# A nanobody against the helix and strands of a GNAT acetyltransferase

The surface covered by this nanobody lay where a helix meets neighbouring β-strands on a GNAT-family acetyltransferase from Desulfuromonadia. Nothing was tested at the bench, so every structure and every effect on binding is a model's prediction.

Target sequence: MHSTPRFKTATIDDIPALQDSARRIWHAHYPGIITVEQIDYMLAEGYSSDRIAAEMTKQGVTWLKILDDKEMIGFAAFGPYGEHTVKLHKLYLDVACHGRGIGSAALAEVEQRATADGATAIILNVNKYNYKAIASYERNGYQVADSVVNEIGNGFVMDDYVMKKILIKY

Starting nanobody: QVQLQESGGGLVQAGGSLRLSCAVSGITFSEAVLYWYRQAPGKQRELVAIIAPNSETYFADSAKGRFTISRDNTKNTVYLQMDNLKPEDTAVYYCNAREGVTRYWGQGTQVTVSS

Computed backbone of the complex, before any changes:
Amino acid sequence: MHSTPRFKTATIDDIPALQDSARRIWHAHYPGIITVEQIDYMLAEGYSSDRIAAEMTKQGVTWLKILDDKEMIGFAAFGPYGEHTVKLHKLYLDVACHGRGIGSAALAEVEQRATADGATAIILNVNKYNYKAIASYERNGYQVADSVVNEIGNGFVMDDYVMKKILIKY
Amino acid sequence: QVQLQESGGGLVQAGGSLRLSCAVSGITFSEAVLYWYRQAPGKQRELVAIIAPNSETYFADSAKGRFTISRDNTKNTVYLQMDNLKPEDTAVYYCNAREGVTRYWGQGTQVTVSS
């Protein structure tokens, strides 16, 4: 049995490692869903040092390192979205770690932290053709709630579902 | 008008098999995601299986290795083959279709597994 993953809040010093992890994971996962050109554009825009630093220090976004012992095997990012909702902005794991329950454990950690902060719901965006991710979220209690198209610059768009889970049972 | 009609439920002894069917009309079936859910007495409805438009399949842990989901786009029908049934599988089984963000539910079919 593999060791239990650990979750630690990332800091500014972790930004290079987060960027390396994102690049590795995106190039392993997204070919066949979006183009390599779109991958490279989105990595440059979404994972710049200035953007991550602003998210951490000014925008209230928590970045989590997902660790197997001391090795970073993935990451998550989440933050406030309205009065009682948290948005999960990012959840990524090394491909070798898929199918081991680590993604569900990371979701549970984010949900526990969101609940502790008073959130009653968590939302996320997922590409509508990413059937594997959508099914994984559905198995974890998320439901497709809305459809959005986001123009992300340079002629690229993201055609996504918004998925939602209610955190307060009753 | 959208209609989902489940069939194939019934009483079966533990270790036996059942095949559930759900005929769907009123949507573009080939583009829909199809689901099976179940609800045991006194419990919340739970997901059993999913089949995507590209025919990829996904299962709850309780169903893995025992259940198979399939679709026939020429008959607009989704199937759940349930093998090696256990008393814990006793529930009302519901077909569900998602077209975009909209979900449609069937009325359910009872599966009872005796020990």
């Amino acid at each position: 049995m593999h060791s239990t993953p650990r979750f630690k809040t990332a800091t500014i010093d972790d930004i290079p490692a987060l960027q390396d992890s994102a690049r590795r994971i995106w190039h392993a996962h997204y070919p066949g869903i979006i183009t390599v050109e779109q991958i490279d554009y989105m990595l440059a825009e979404g994972y710049s040092s200035d953007r991550i630093a602003a998210e951490m220090t000014k925008q209230g976004v928590t970045w989590l390192k997902i660790l197997d012992d001391k090795e970073m095997i993935g990451f998550a990012a989440f933050g406030p979205y309205g009065e009682h909702t948290v948005k999960l902005h990012k959840l990524y794991l090394d491909v070798a770690c898929h199918g081991r329950g680590i993604g569900s454990a990371a979701l549970a950690e984010v949900e526990q932290r969101a609940t502790a902060d008073g959130a009653t719901a968590i939302i996320l965006n997922v590409n509508k053709y990413n059937y594997k991710a959508i099914a994984s979220y559905e198995r974890n209690g998320y439901q497709v709630a809305d459809s959005v198209v986001n123009e992300i610059g340079n002629g690229f768009v993201m055609d996504d579902y918004v998925m939602k889970k209610i955190l307060i049972k009753y | 008008q959208v209609q989902l009609q489940e069939s194939g439920g019934g009483l079966v002894q533990a270790g036996g098999s059942l095949r559930l069917s759900c005929a769907v009309s009123g949507i573009t079936f080939s583009e829909a995601v199809l689901y099976w859910y179940r609800q045991a007495p006194g419990k919340q409805r739970e997901l059993v299986a999913i089949i995507a438009p590209n025919s990829e399949t996904y299962f709850a842990d309780s169903a893995k290795g025992r259940f198979t989901i399939s679709r026939d786009n020429t008959k607009n029908t989704v199937y759940l083959q349930m093998d090696n049934l256990k008393p814990e599988d006793t529930a009302v089984y519901y077909c569900n279709a998602r077209e975009g963000v909209t979900r449609y539910w069937g009325q359910g079919t009872q599966v009872t597994v005796s020990s």

Residues are numbered sequentially along each chain, not by an antibody scheme. The target's helix presented Y131, K132, A135, E138 and R139, and its strands V144, D146, S147 and Y161. The binder's CDR2 lay along the helix and its CDR3 reached the strands, while its Y35, R98 and R103 converged on the target's E138. Each mutant was made from, and compared with, the incumbent, meaning the best design up to that point.

## CDR3 between helix and strands

Binding with R98->S was predicted to worsen sharply. In CDR3, R98 had formed a salt bridge with the target's E138 while resting against V144. Serine has neither the charge nor the reach for this, which probably explains why the mutant could not be placed reliably on the target.

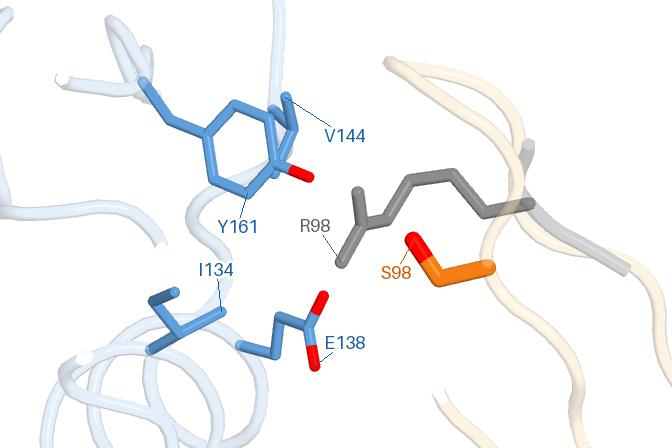
R98->S near the target's I134, E138, V144 and Y161, with the old side chain gray, the new one orange and target residues blue. Here and below, any dashes link polar atoms that lie close in one sampled model; the text counts only contacts that most of the models share.

As for P53->V + R98->T, the predicted grip was far looser, and no dependable binding mode emerged. The binder's P53, in CDR2, had leaned on the target's Y131. Valine would free a backbone that proline restrains, and threonine could not keep the salt bridge to E138. Either change could have been responsible.

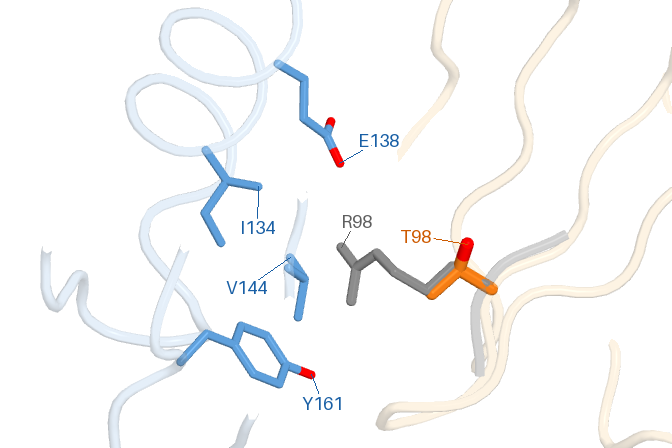
R98->T laid onto the earlier design's pose, near the target's I134, E138, V144 and Y161.

With V101->M, the binder appeared to hold the target much less tightly in the model. In CDR3, V101 had nestled against the target's V144, D146, S147 and Y161. Methionine kept V144 and D146 but lost S147 and Y161. Both side chains are hydrophobic, so the likely difference was shape, with compact, branched valine fitting where a long, flexible chain did not.

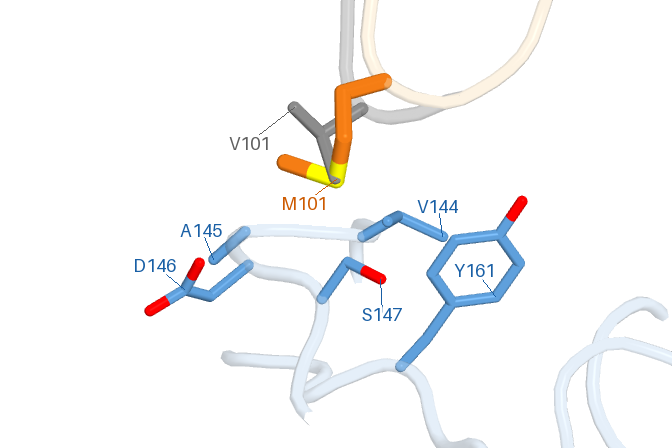
V101->M beside the target's V144, A145, D146, S147 and Y161.

Binding with G100->Y was predicted to weaken. This CDR3 glycine had only grazed the target's V144 and Y161. Tyrosine reached S147, but the binder's V101 lost that same residue, and its I50 lost E138. The ring seems to have gained its contact at the expense of existing ones.

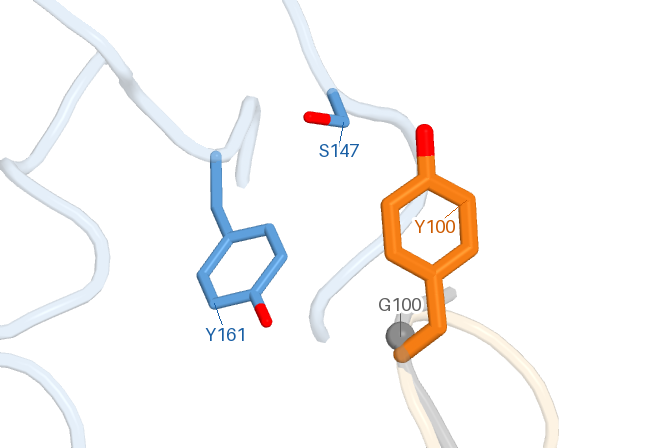
G100->Y with the target's S147 and Y161.

For I50->L + R98->K, the model expected far looser binding and found no convincing arrangement. In CDR2, I50 had sat against the target's A135 and E138. Both mutations look conservative, but leucine branches at a different carbon, and lysine keeps arginine's charge without its broad, hydrogen-bonding guanidinium group. Their effects could not be separated.

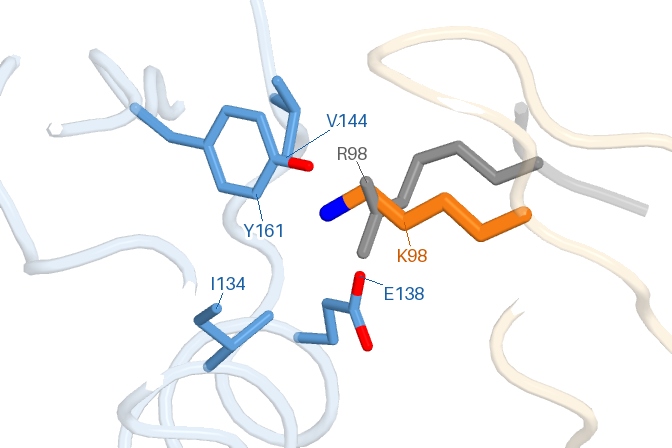
R98->K near the target's I134, E138, V144 and Y161.

## The helix face

With A52->G, the binder was predicted to bind much less tightly, and its placement became uncertain. In CDR2, the methyl group of A52 had touched the target's Y131. Glycine removes that group and makes the backbone more flexible, and either effect may have unsettled the loop around the ring.

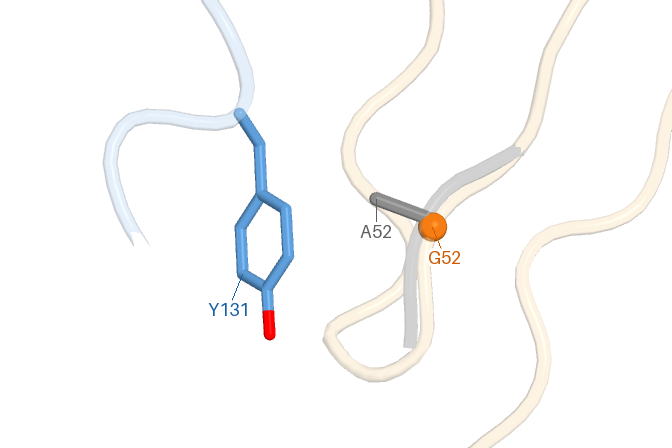
A52->G laid onto the earlier design's pose, beside the target's Y131.

Computed binding with Y35->V + R103->N fell steeply, leaving no trustworthy pose. In CDR1, Y35 had lain against the target's E138 and hydrogen-bonded to it, while R103 in CDR3 had formed a salt bridge with it. Valine has no hydroxyl, and asparagine is short and neutral, so the pair plausibly left this carboxylate short of partners.

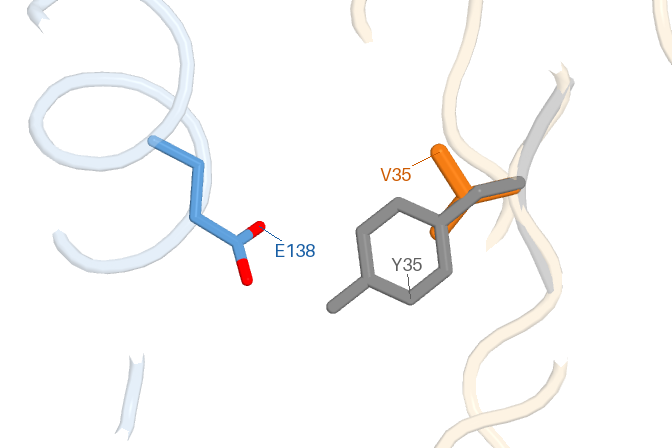
Y35->V laid onto the earlier design's pose, with the target's E138.

In the case of E56->I, predicted binding was far looser, again without a settled pose. The binder's E56, in CDR2, had merely brushed the target's Y131, so its contacts did not explain the result.

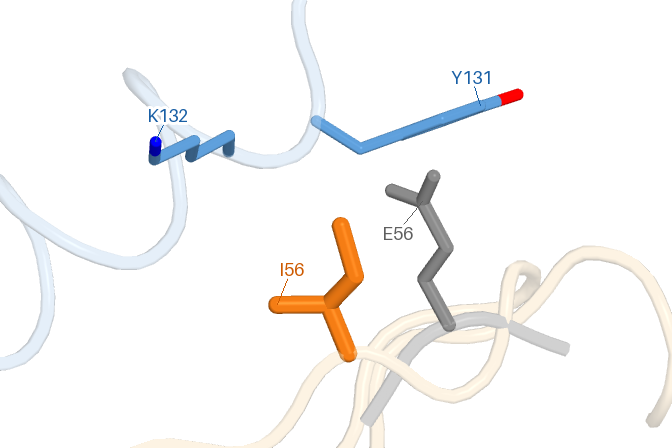
E56->I near the target's Y131 and K132.

With Y35->R + Y58->L, the modelled binder held on much less tightly and could not be positioned with confidence. In CDR2, Y58 had covered the target's Y131, K132 and A135 and hydrogen-bonded to the backbone of K132, a bond leucine's side chain cannot make. Arginine at binder position 35 might seem a natural partner for E138, but it would have crowded a third positive charge beside it. Neither mutation could be blamed individually.

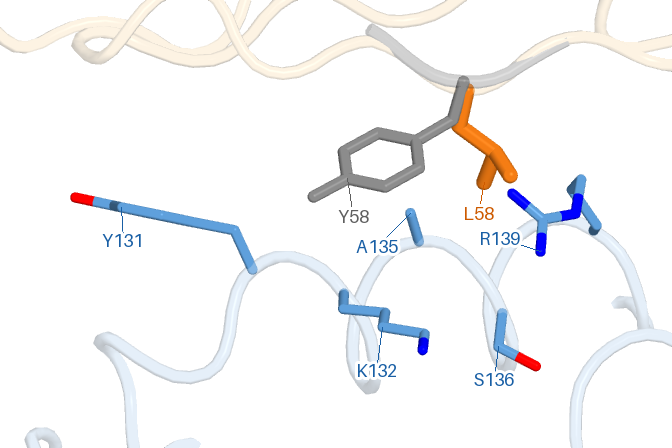
Y58->L laid onto the earlier design's pose, along the target's Y131, K132, A135, S136 and R139.

Binding with A52->L + V101->P was expected to deteriorate badly, and no reliable complex was found. Leucine added bulk where the binder's small A52 had met the target's Y131. Proline constrained the CDR3 backbone where V101 had fitted against the strands. Both ends of the interface may have been disturbed.

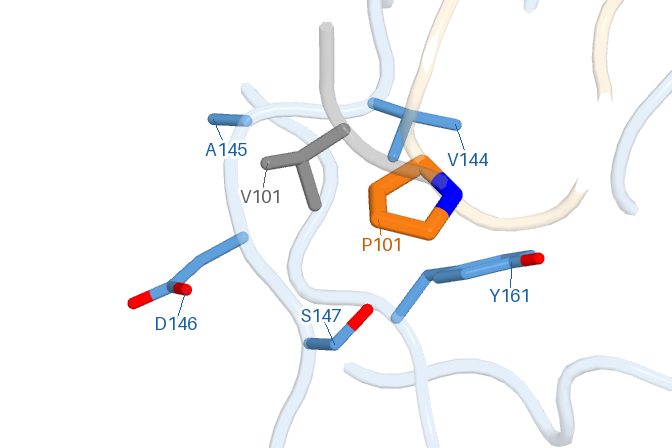
V101->P beside the target's V144, A145, D146, S147 and Y161.

As for P53->Y + F59->D, the prediction was much looser binding with no well-defined pose. Tyrosine replaced the compact CDR2 proline that had rested on the target's Y131. The binder's F59, also in CDR2, had hardly reached R139, so any harm from aspartate there may have come through the nanobody's own structure. The starting design remained the incumbent.

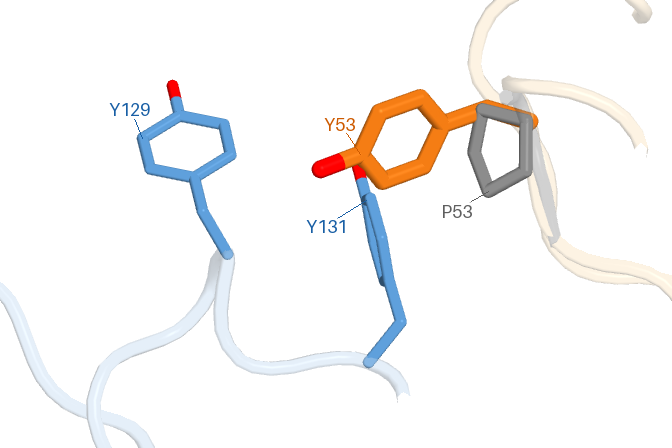
P53->Y laid onto the earlier design's pose, near the target's Y129 and Y131.

## Around the target's E138 and V144

With R103->Y, the binder appeared to bind more tightly in the model. The CDR3 arginine had offered only its salt bridge to the target's E138. Tyrosine hydrogen-bonded to E138 instead, lay against Q143 and V144, and also hydrogen-bonded to the backbone of V144. Tying helix to strand in this way apparently outweighed the loss of both the salt bridge and the contact between the binder's I50 and E138. This mutant became the incumbent, and Y103 was carried forward.

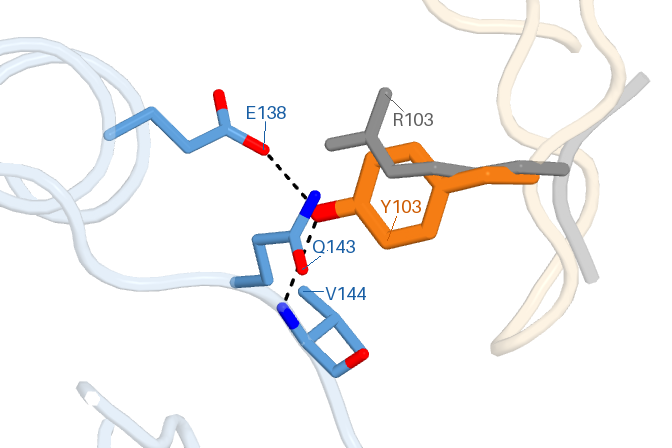
R103->Y with the target's E138, Q143 and V144.

Binding with Y35->N + G100->V was predicted to drop far below the new incumbent's, and the pose was left in doubt. Asparagine can donate hydrogen bonds, but it is probably too short to reach the target's E138 as the binder's Y35 had. Valine meanwhile put a branched side chain where G100 had skimmed V144 and Y161, possibly straining CDR3.

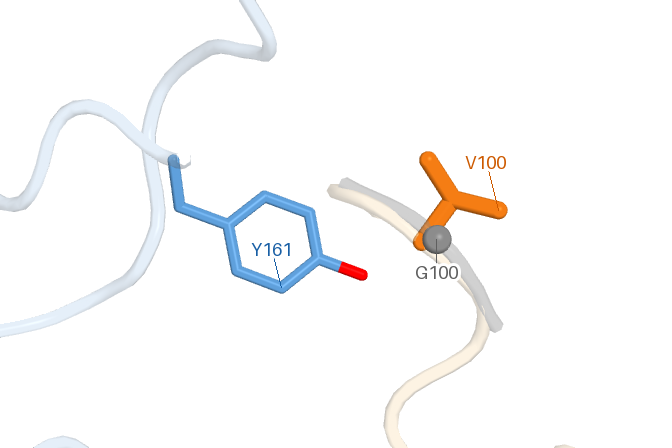
G100->V beside the target's Y161.

For R98->T + V101->S, computed binding was far looser, with no credible placement. Threonine gave up the salt bridge to the target's E138 and the reach toward V144. Serine offered a small polar group where valine had pressed against V144, D146 and Y161. Evidently Y103 could not make up for the two changes together.

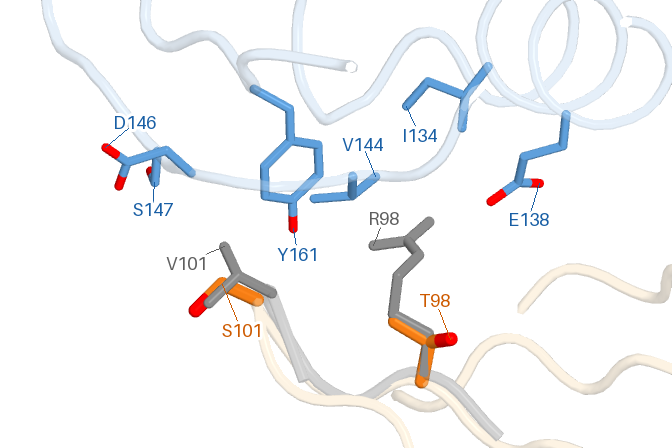
R98->T + V101->S laid onto the earlier design's pose, with the target's I134, E138, V144, D146, S147 and Y161.

With N54->L + Y103->S, the binder was predicted to bind much less tightly. In CDR2, N54 had touched the target's Y131, and in CDR3, Y103 had spanned E138, Q143 and V144. Neither replacement kept a stable contact, and the nanobody shifted. Its V33 and I50 now met Y131, and the backbone of G100 hydrogen-bonded to Y161, but Y35 let go of E138 and the framework residue L47 left R139. The new contacts seem to have been a poor exchange for the old anchors.

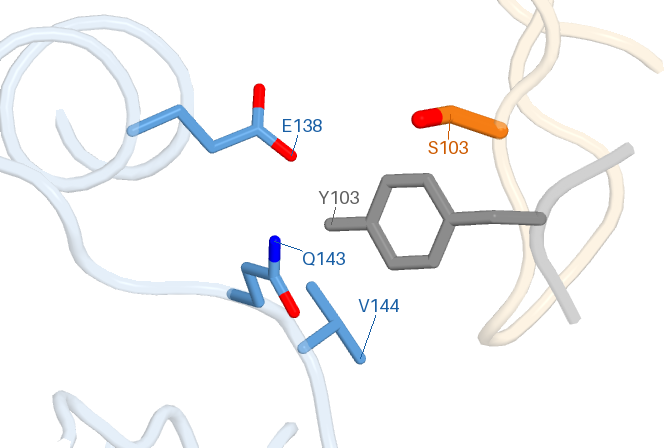
Y103->S near the target's E138, Q143 and V144.

Modelled binding with P53->F + R98->L worsened greatly, and no pose could be trusted. Phenylalanine might in principle stack on the target's Y131, but it needs more room than proline did. Leucine could offer V144 a hydrophobic surface but had no charge for E138. The losses seen whenever the binder's R98 was replaced made that position a suspect, though not the only one.

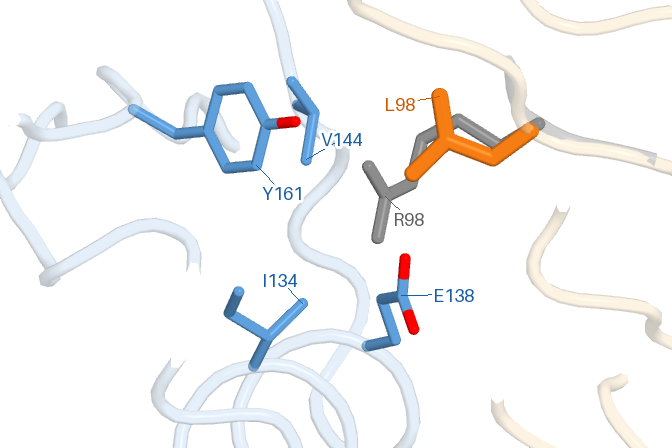
R98->L laid onto the earlier design's pose, near the target's I134, E138, V144 and Y161.

## CDR2 along the helix

As for I50->Y + Y58->N, the model predicted tighter binding. In the incumbent, the binder's I50 had touched only the target's A135, while Y58 had covered Y131, K132 and A135 and hydrogen-bonded to the backbone of K132. The new Y50 took over that bond and lay against Y131 and A135, and the smaller N58 hydrogen-bonded to R139. Elsewhere, the binder's V33 and E56 settled against Y131, and Y103 against E138.

In effect, the tyrosine's job moved from position 58 to position 50, with asparagine perhaps making room for the ring. Neither mutation was tried alone, so the credit belonged to the pair, and both were kept.

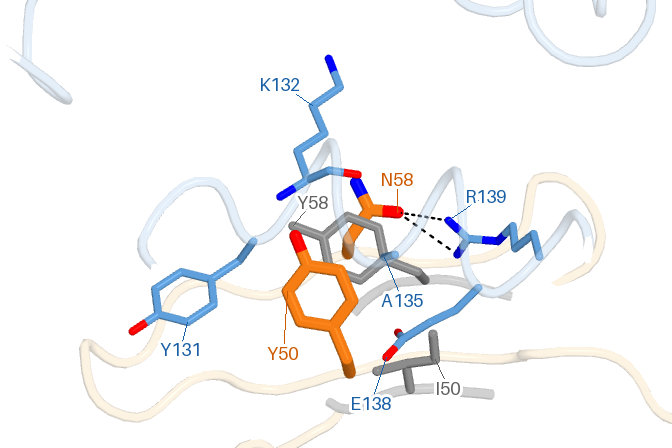
I50->Y + Y58->N with the target's Y131, K132, A135, E138 and R139.

## The whole interface

The best design overall carried I50->Y + Y58->N + R103->Y. It was predicted to bind far better than the starting nanobody, and its interface was modelled with confidence.

Final nanobody: QVQLQESGGGLVQAGGSLRLSCAVSGITFSEAVLYWYRQAPGKQRELVAYIAPNSETNFADSAKGRFTISRDNTKNTVYLQMDNLKPEDTAVYYCNAREGVTYYWGQGTQVTVSS

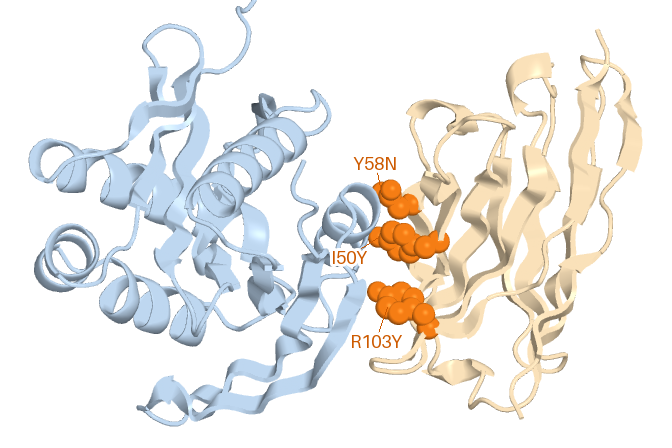
The final complex, with the target pale blue, the binder pale orange and the side chains that differ from the start shown as orange spheres.

## What this target wants

The predictions favored surrounding the target's E138 with long hydrogen-bond donors: arginine at binder position 98 for the salt bridge, and tyrosines at 35 and 103. At 103, a ring that also reached Q143 and V144 did better than a second positive charge. The case for Y35 was less direct, since it was only ever changed alongside another residue.

On the helix, the models favored enclosing the target's Y131 with the binder's V33, Y50, A52, P53, N54 and E56. They also favored a tyrosine able to reach the backbone of K132, best supplied from position 50 together with a small polar N58 facing R139, where the framework's L47 added hydrophobic contact. On the strands, they preferred compact valine at binder position 101, against V144 through S147 and Y161, with glycine beside it at 100.

The predictions argued against shortening R98, stripping the methyl group from A52, putting isoleucine at 56, or adding bulk at 100 and 101. Replacing P53 or N54 also looked unfavorable, though only in paired mutations. What they favored was added contact that kept both E138 and the backbone of K132 supplied with partners.